The target is an acyltransferase from Coriobacteriia. Its binding site is a largely helical stretch from Tyr14 to Trp47, rich in leucines, with a few polar and basic side chains among them.

Target sequence: MQQADLAAIGSQGYKRLAKMPLKLLLVALNKLSNKTYKRLYPCYLAWLGVNISRQFSEYGDPWISPECRFDAAGYNLITLGDGVTISYGTSILVHDYSIDKALFSRRGEHGKFLKPVSIGRNCFIGANSMILPGTTIGNDCIIGGGSIVKGDFPDGSIICGNPARIVGDIDEFLARHEQKEDIVYERS

The starting design was a minibinder of 64 residues in three helices: MDKKIDELIDELYKDLSEEQKEGAKELAKMAYKLARKDAGDTYSPEQLEKFFEDLFKKMRELNN

Co-folded model of the target and the binder:
Amino acid sequence: MQQADLAAIGSQGYKRLAKMPLKLLLVALNKLSNKTYKRLYPCYLAWLGVNISRQFSEYGDPWISPECRFDAAGYNLITLGDGVTISYGTSILVHDYSIDKALFSRRGEHGKFLKPVSIGRNCFIGANSMILPGTTIGNDCIIGGGSIVKGDFPDGSIICGNPARIVGDIDEFLARHEQKEDIVYERS
Amino acid sequence: MDKKIDELIDELYKDLSEEQKEGAKELAKMAYKLARKDAGDTYSPEQLEKFFEDLFKKMRELNN
Repeated sequence: MQQADLAAIGSQGYKRLAKMPLKLLLVALNKLSNKTYKRLYPCYLAWLGVNISRQFSEYGDPWISPECRFDAAGYNLITLGDGVTISYGTSILVHDYSIDKALFSRRGEHGKFLKPVSIGRNCFIGANSMILPGTTIGNDCIIGGGSIVKGDFPDGSIICGNPARIVGDIDEFLARHEQKEDIVYERS
Repeated sequence: MDKKIDELIDELYKDLSEEQKEGAKELAKMAYKLARKDAGDTYSPEQLEKFFEDLFKKMRELNN
């Protein structure tokens, strides 16, 4: 086993433990002020190494559930656009060891996939979804809850399922619900 | 409170780089500052101070 592999394992474990108390601070703050939480949680993710804007944008403050899981194997491989909403229980993954089994059995070798994930601005990701390594989601996309998402999705896609597929576009989605008159409008 | 936050972060994250510790300190100080600003009518200064002191205790417990 190479020295670099041992150091990487140790470093990864230490980072998880060392950074947990700061997350507790932010989660407790959400009970005190949702506004403060929404502004600071992106800063926490950036501190972990996630590529995320810490500045307010025209798309409003992001809402990222503290119950989301971001793959510590490569925080810097994750890019989140402005104004995203990521609902509870969703996982963003950048590594996958499935190939290790094939490599070992057929070549006597070991390895993994390590691929970036990019999510555009103004996206909504429903609860309990998985975004798999190498996925690119454009701007203004909506991912239904419980989706397993892999691949490249253009701007304005409505995406659902396991495996997730494009099931519509955001313009058609908006028009349908305007017609149904089932929107509860809020002041901003 | 800034001094308390500095001491807390130095204790919790003693093995991180100075750059990483500084980032954590700035985040925690901003959290307190914004919480004070937002607490206005809901919490007294004393209630907010106790909330943060209790929270710092929990953060230390989580770290052991």

All structures and binding outcomes here were predicted by a model, and none was measured in an assay.

The first mutant was G23F+M59Q. Gly23, on the binder's second helix, had grazed the target's Trp47, while Met59, on the third, lay against Pro21 and Leu25. The modelled interface deteriorated sharply. The mutant could not be placed reliably, so the cause is uncertain: a ring replacing glycine may have crowded the site, or an amide may have suited the nonpolar patch poorly.

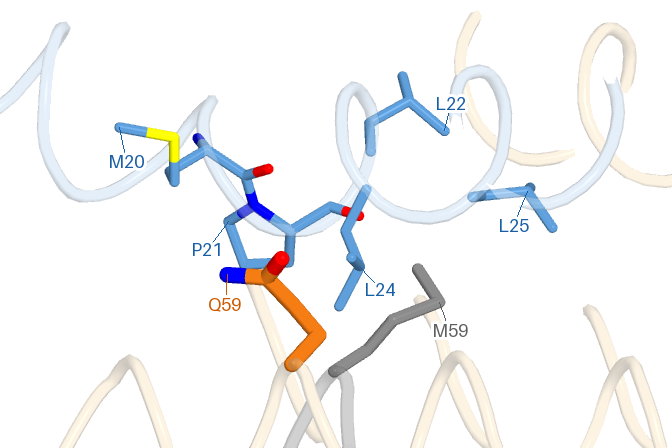
M59Q laid onto the earlier design's pose near the target's Pro21 and Leu25, with the old side chain gray, the new one orange and target residues blue. These views use one predicted model apiece and draw its polar contacts as dashes; the description keeps to bonds found in a majority of the models.

L34Q altered a second-helix leucine that rested on the target's Thr36 and Leu40. Predicted affinity decreased, and the binding mode became uncertain. Glutamine probably made a poorer cover for the hydrocarbon of Leu40.

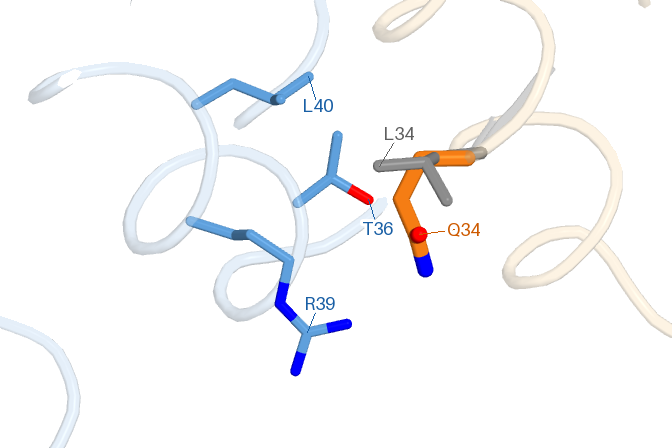
L34Q beside the target's Thr36, Arg39 and Leu40.

On the third helix, L48F enlarged a residue that only brushed the target's Leu32. This mutant came out behind in the prediction. It had no dependable pose to inspect, but a rigid ring may have been hard to accommodate there.

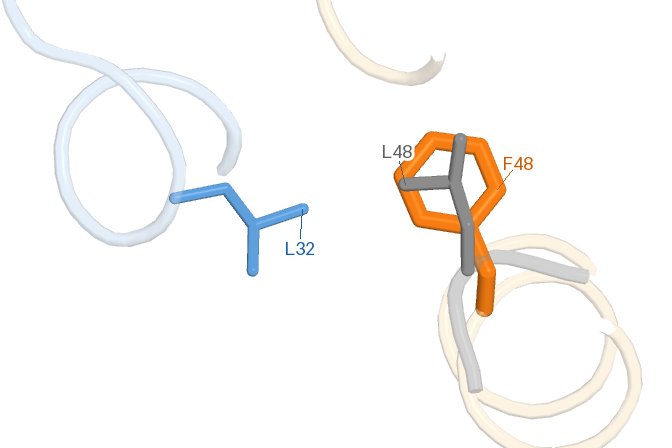
L48F next to the target's Leu32.

L27Y changed a second-helix leucine nestled among the target's Leu22, Leu40, Cys43 and Tyr44. The modelled interaction got weaker, with no clear placement of the binder. Tyrosine was plausibly too long for this hollow, or too polar at its tip.

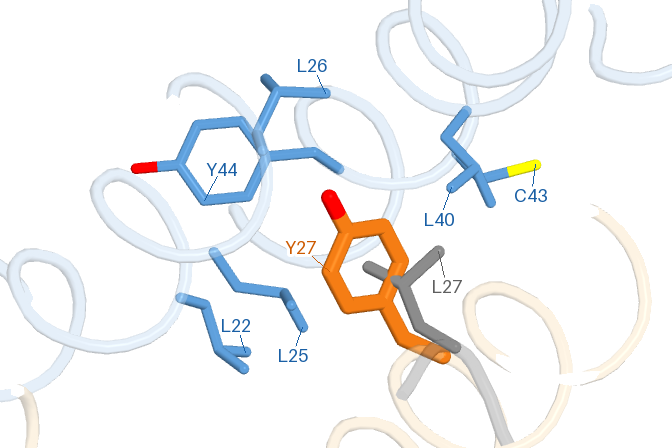
L27Y among the target's Leu22, Leu40, Cys43 and Tyr44.

Next came Y13M+D38W. The binder's Tyr13, in a loop, had hydrogen-bonded to the backbone of the target's Ala18 and Leu22 and also touched Lys19, Pro21 and Trp47. Asp38, on the second helix, had hydrogen-bonded to the target's Ser33 and Thr36. Predicted affinity was essentially unchanged, and the parent sequence stayed. Methionine retained contact with Lys19, Pro21 and Trp47, while tryptophan lay along Lys35, Thr36 and Arg39. The binder's Leu16 also reached the target's Ala18, and its Leu62 left Leu24. New packing may have offset the lost hydrogen bonds.

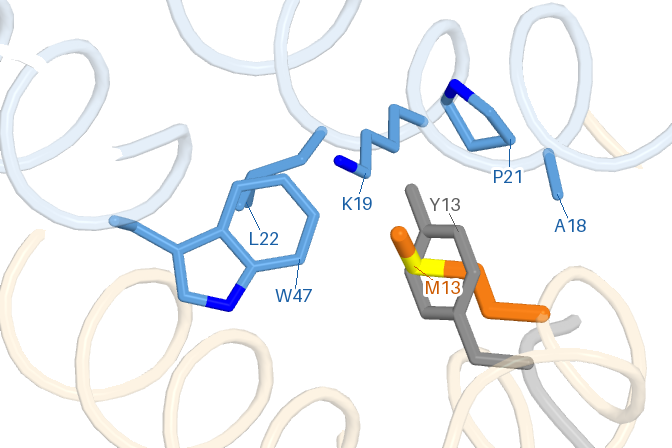
Y13M with the target's Ala18, Lys19, Pro21, Leu22 and Trp47.

Y13W+N63T replaced the same tyrosine, along with an asparagine near the binder's C-terminus that skimmed the target's Pro21. The modelled interface deteriorated. No trustworthy pose emerged, and this pair alone could not show which substitution was responsible.

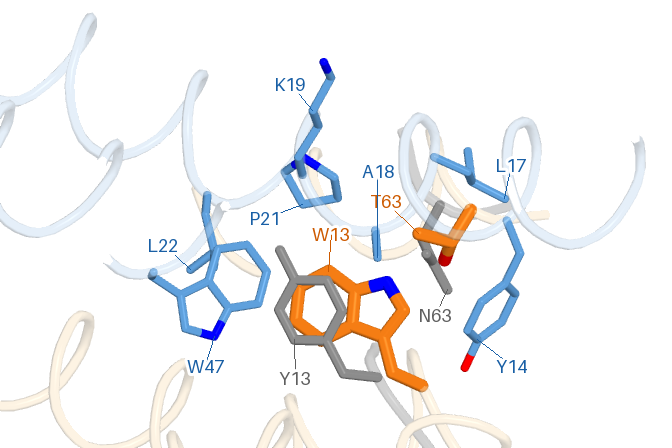
Y13W+N63T near the target's Ala18, Pro21, Leu22 and Trp47.

Y13W was then tested alone, again removing the hydroxyl that bonded to the target's backbone. The prediction put it behind the parent sequence, and its placement was doubtful, so tryptophan was enough to cause a loss. Since methionine also lacks the hydroxyl and had been tolerated alongside D38W, the indole's bulk seemed the likelier problem.

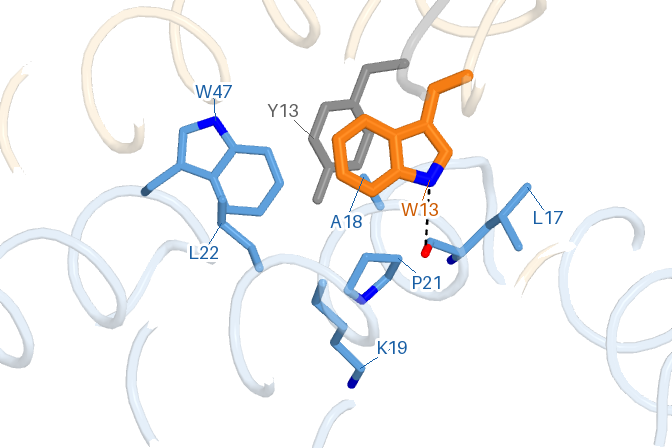
Y13W beside the target's Ala18, Pro21, Leu22 and Trp47.

F51W+L62M changed two third-helix residues, Phe51 lying on the target's Ala28 and Leu62 on its Leu24. Predicted affinity increased greatly, and this became the parent sequence. Tryptophan spanned the target's Ala28, Leu29 and Leu32, while methionine kept Leu24 and added Pro21. Both probably buried more of this nonpolar face, though their shares of the gain could not be separated.

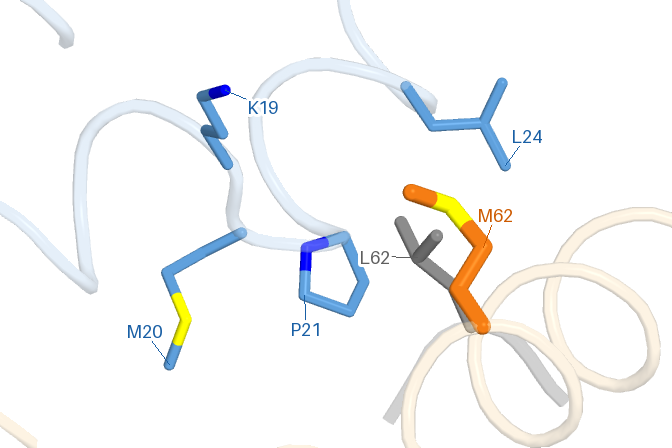
L62M near the target's Pro21 and Leu24.

A28V enlarged the binder's own Ala28, on the second helix, which had only just reached the target's Leu22 and Leu25. The modelled interaction got stronger, and the substitution was kept. Valine settled against Leu25, apparently filling a small gap. Neighbouring binder contacts shifted too: Leu48 gained the target's Leu32, Met59 gained Leu22, Asp38 traded Ser33 for Lys35, and Phe52 lost Leu25.

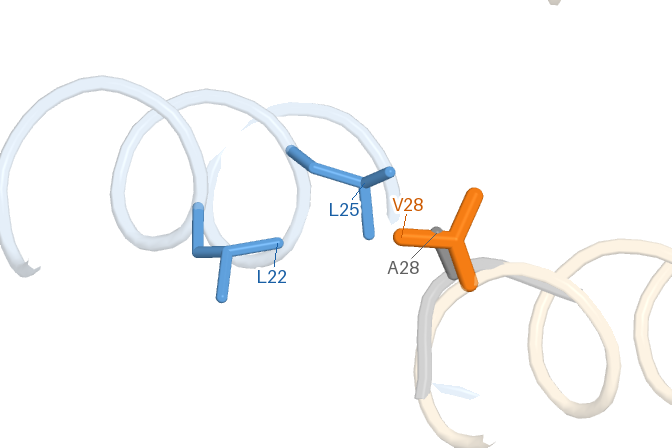
A28V facing the target's Leu22 and Leu25.

L55V shortened a third-helix side chain in contact with the target's Leu24, Leu25 and Ala28. It came out ahead in the prediction and was carried forward. Valine touched only Leu25, so the contacts did not explain the gain. A smaller residue may have let the helices sit together more comfortably.

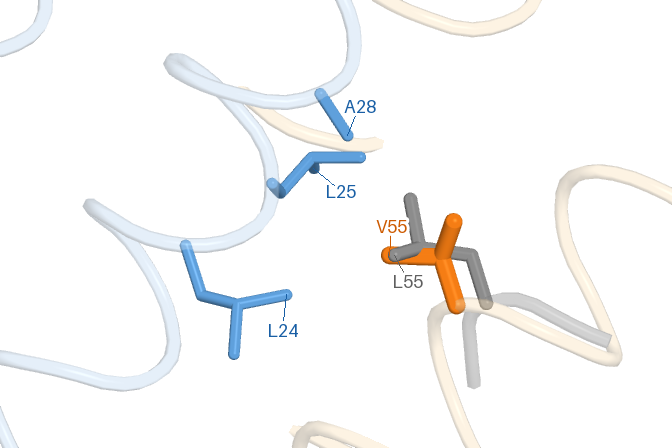
L55V opposite the target's Leu24, Leu25 and Ala28.

D15K+V28L reversed the charge of a binder loop residue with no lasting target contact and enlarged the valine resting on the target's Leu25. Predicted affinity decreased steeply. Yet the lysine reached the target's Tyr14, the leucine touched Leu22 and Leu25, and the binder's Phe56 gained Leu25. Leucine may have overfilled the space that valine fitted, or an extra positive charge may have been unwelcome near a basic site.

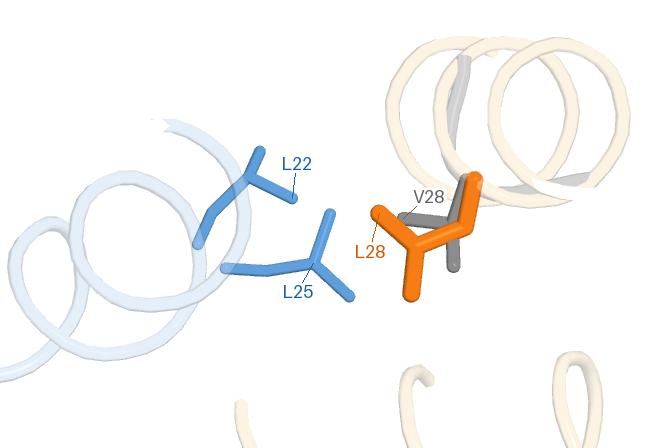
V28L beside the target's Leu22 and Leu25.

D15A+D38F removed two binder carboxylates. Asp15 had no steady partner, whereas Asp38 by now touched the target's Lys35, hydrogen-bonded to Thr36 and formed a salt bridge with Arg39. The modelled interaction was about as strong as before, and neither substitution was kept. Alanine stayed clear of the target, and phenylalanine lay across those same three residues. As with tryptophan earlier, packing on their aliphatic portions seemed able to replace polar bonds.

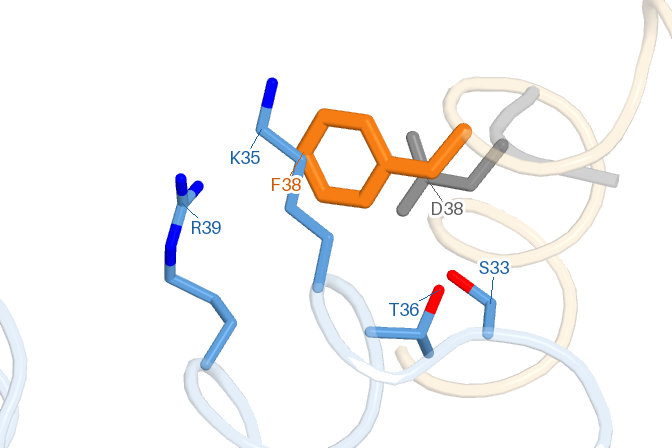
D38F with the target's Ser33, Lys35, Thr36 and Arg39.

M30A trimmed a second-helix methionine that leaned on the target's Leu40. Predicted affinity held roughly level, leaving the parent sequence in place. Alanine scarcely reached Leu40, which the binder's Leu27 and Leu34 presumably covered well enough.

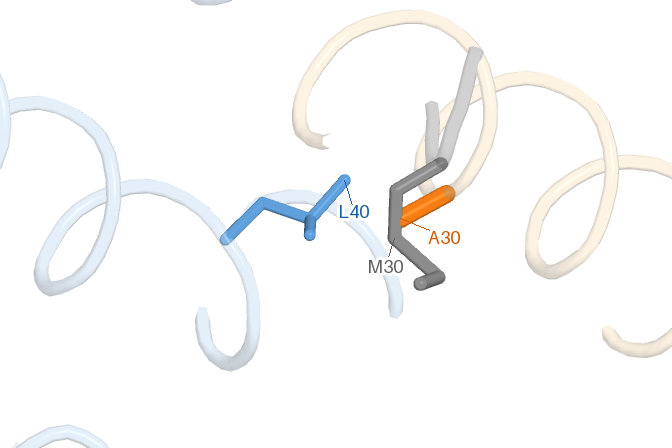
M30A next to the target's Leu40.

Y13I+M59Y replaced the tyrosine that bonded to the backbone of the target's Leu22 and touched Trp47, together with the methionine lying over Pro21, Leu22 and Leu25. This mutant fell far behind in the prediction and could not be positioned with confidence. Isoleucine offered no side-chain hydrogen bond and less reach than methionine, while tyrosine brought bulk and a hydroxyl to a nonpolar patch. Either could have mattered.

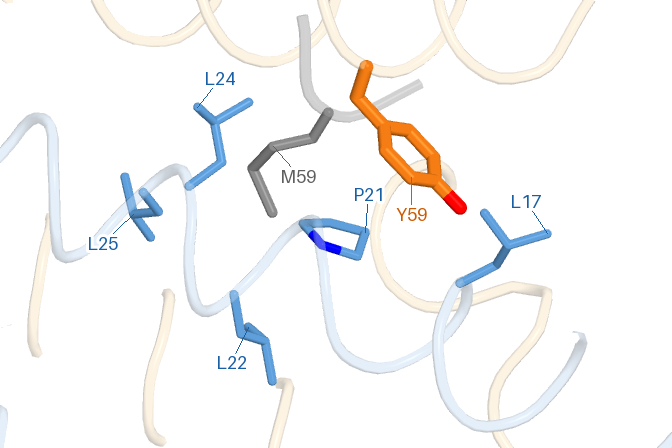
M59Y near the target's Pro21, Leu22, Leu24 and Leu25.

L12H+F52W altered a first-helix leucine on the target's Pro21 and a third-helix phenylalanine that was by then back in contact with Leu25. The modelled interface deteriorated badly. Both new residues kept those partners, and the binder's Ala39 gained the target's Leu32, so the contacts gave no explanation. Burying a polar histidine or fitting a larger ring may have been costly.

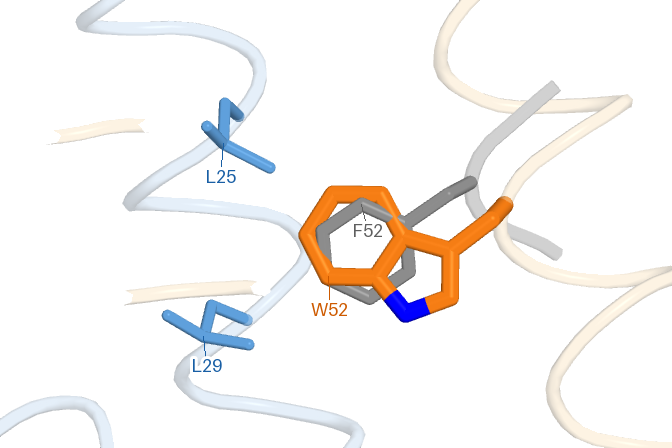
F52W beside the target's Leu25 and Leu29.

L48M replaced the binder leucine that now rested on the target's Leu32. The prediction showed no real difference, and leucine was retained. Methionine made the same contact, suggesting that this position accepted an aliphatic chain of similar size more readily than the ring tried earlier.

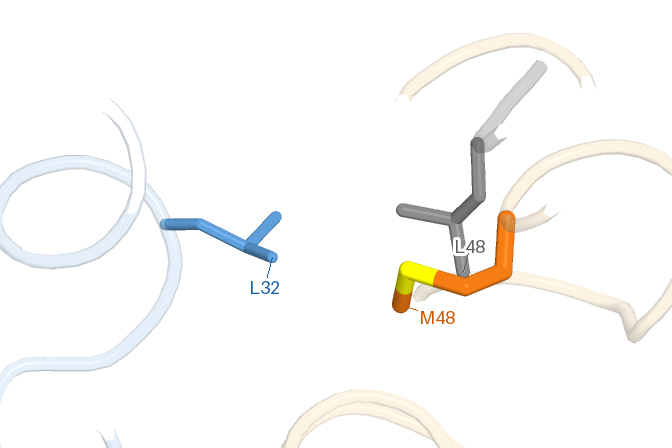
L48M next to the target's Leu32.

The best design overall carried A28V+F51W+L55V+L62M. It came out far ahead of the starting design in the prediction, with a confidently modelled interface.

Final sequence: MDKKIDELIDELYKDLSEEQKEGAKELVKMAYKLARKDAGDTYSPEQLEKWFEDVFKKMREMNN

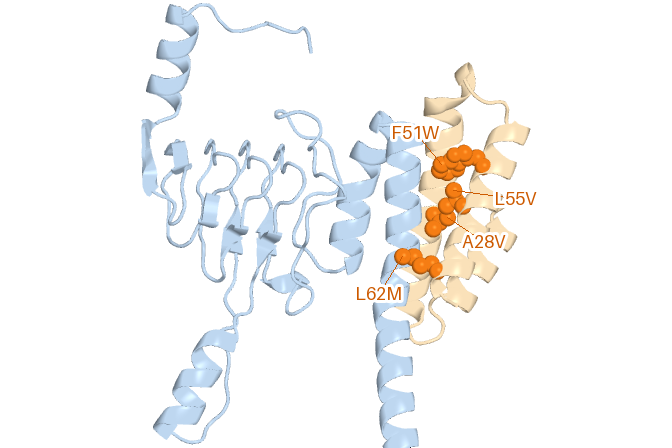
The final complex, with the target pale blue, the binder pale orange and the side chains that differ from the start as orange spheres.

For this target, the predictions favored closely fitted nonpolar cover of the face running from Pro21 to Leu32. On the binder, that meant tryptophan at 51 paired with methionine at 62, and compact valines at 28 and 55 against the target's Leu25. They also favored keeping leucines at binder positions 27 and 34 around the target's Leu40, and Tyr13 between the target's Leu22 and Trp47. Binder position 30 tolerated alanine, 48 accepted leucine or methionine, and 38 took aspartate or, in double mutants, an aromatic residue.

The predictions argued against tryptophan at binder position 13, aromatic rings at 27 and 48, and glutamine at 34. They also favored leaving the binder's Leu12, Gly23, Phe52 and Met59 alone and avoiding Lys15 and Leu28, although that evidence came only from paired substitutions. Fit appeared to matter more than simply adding contacts.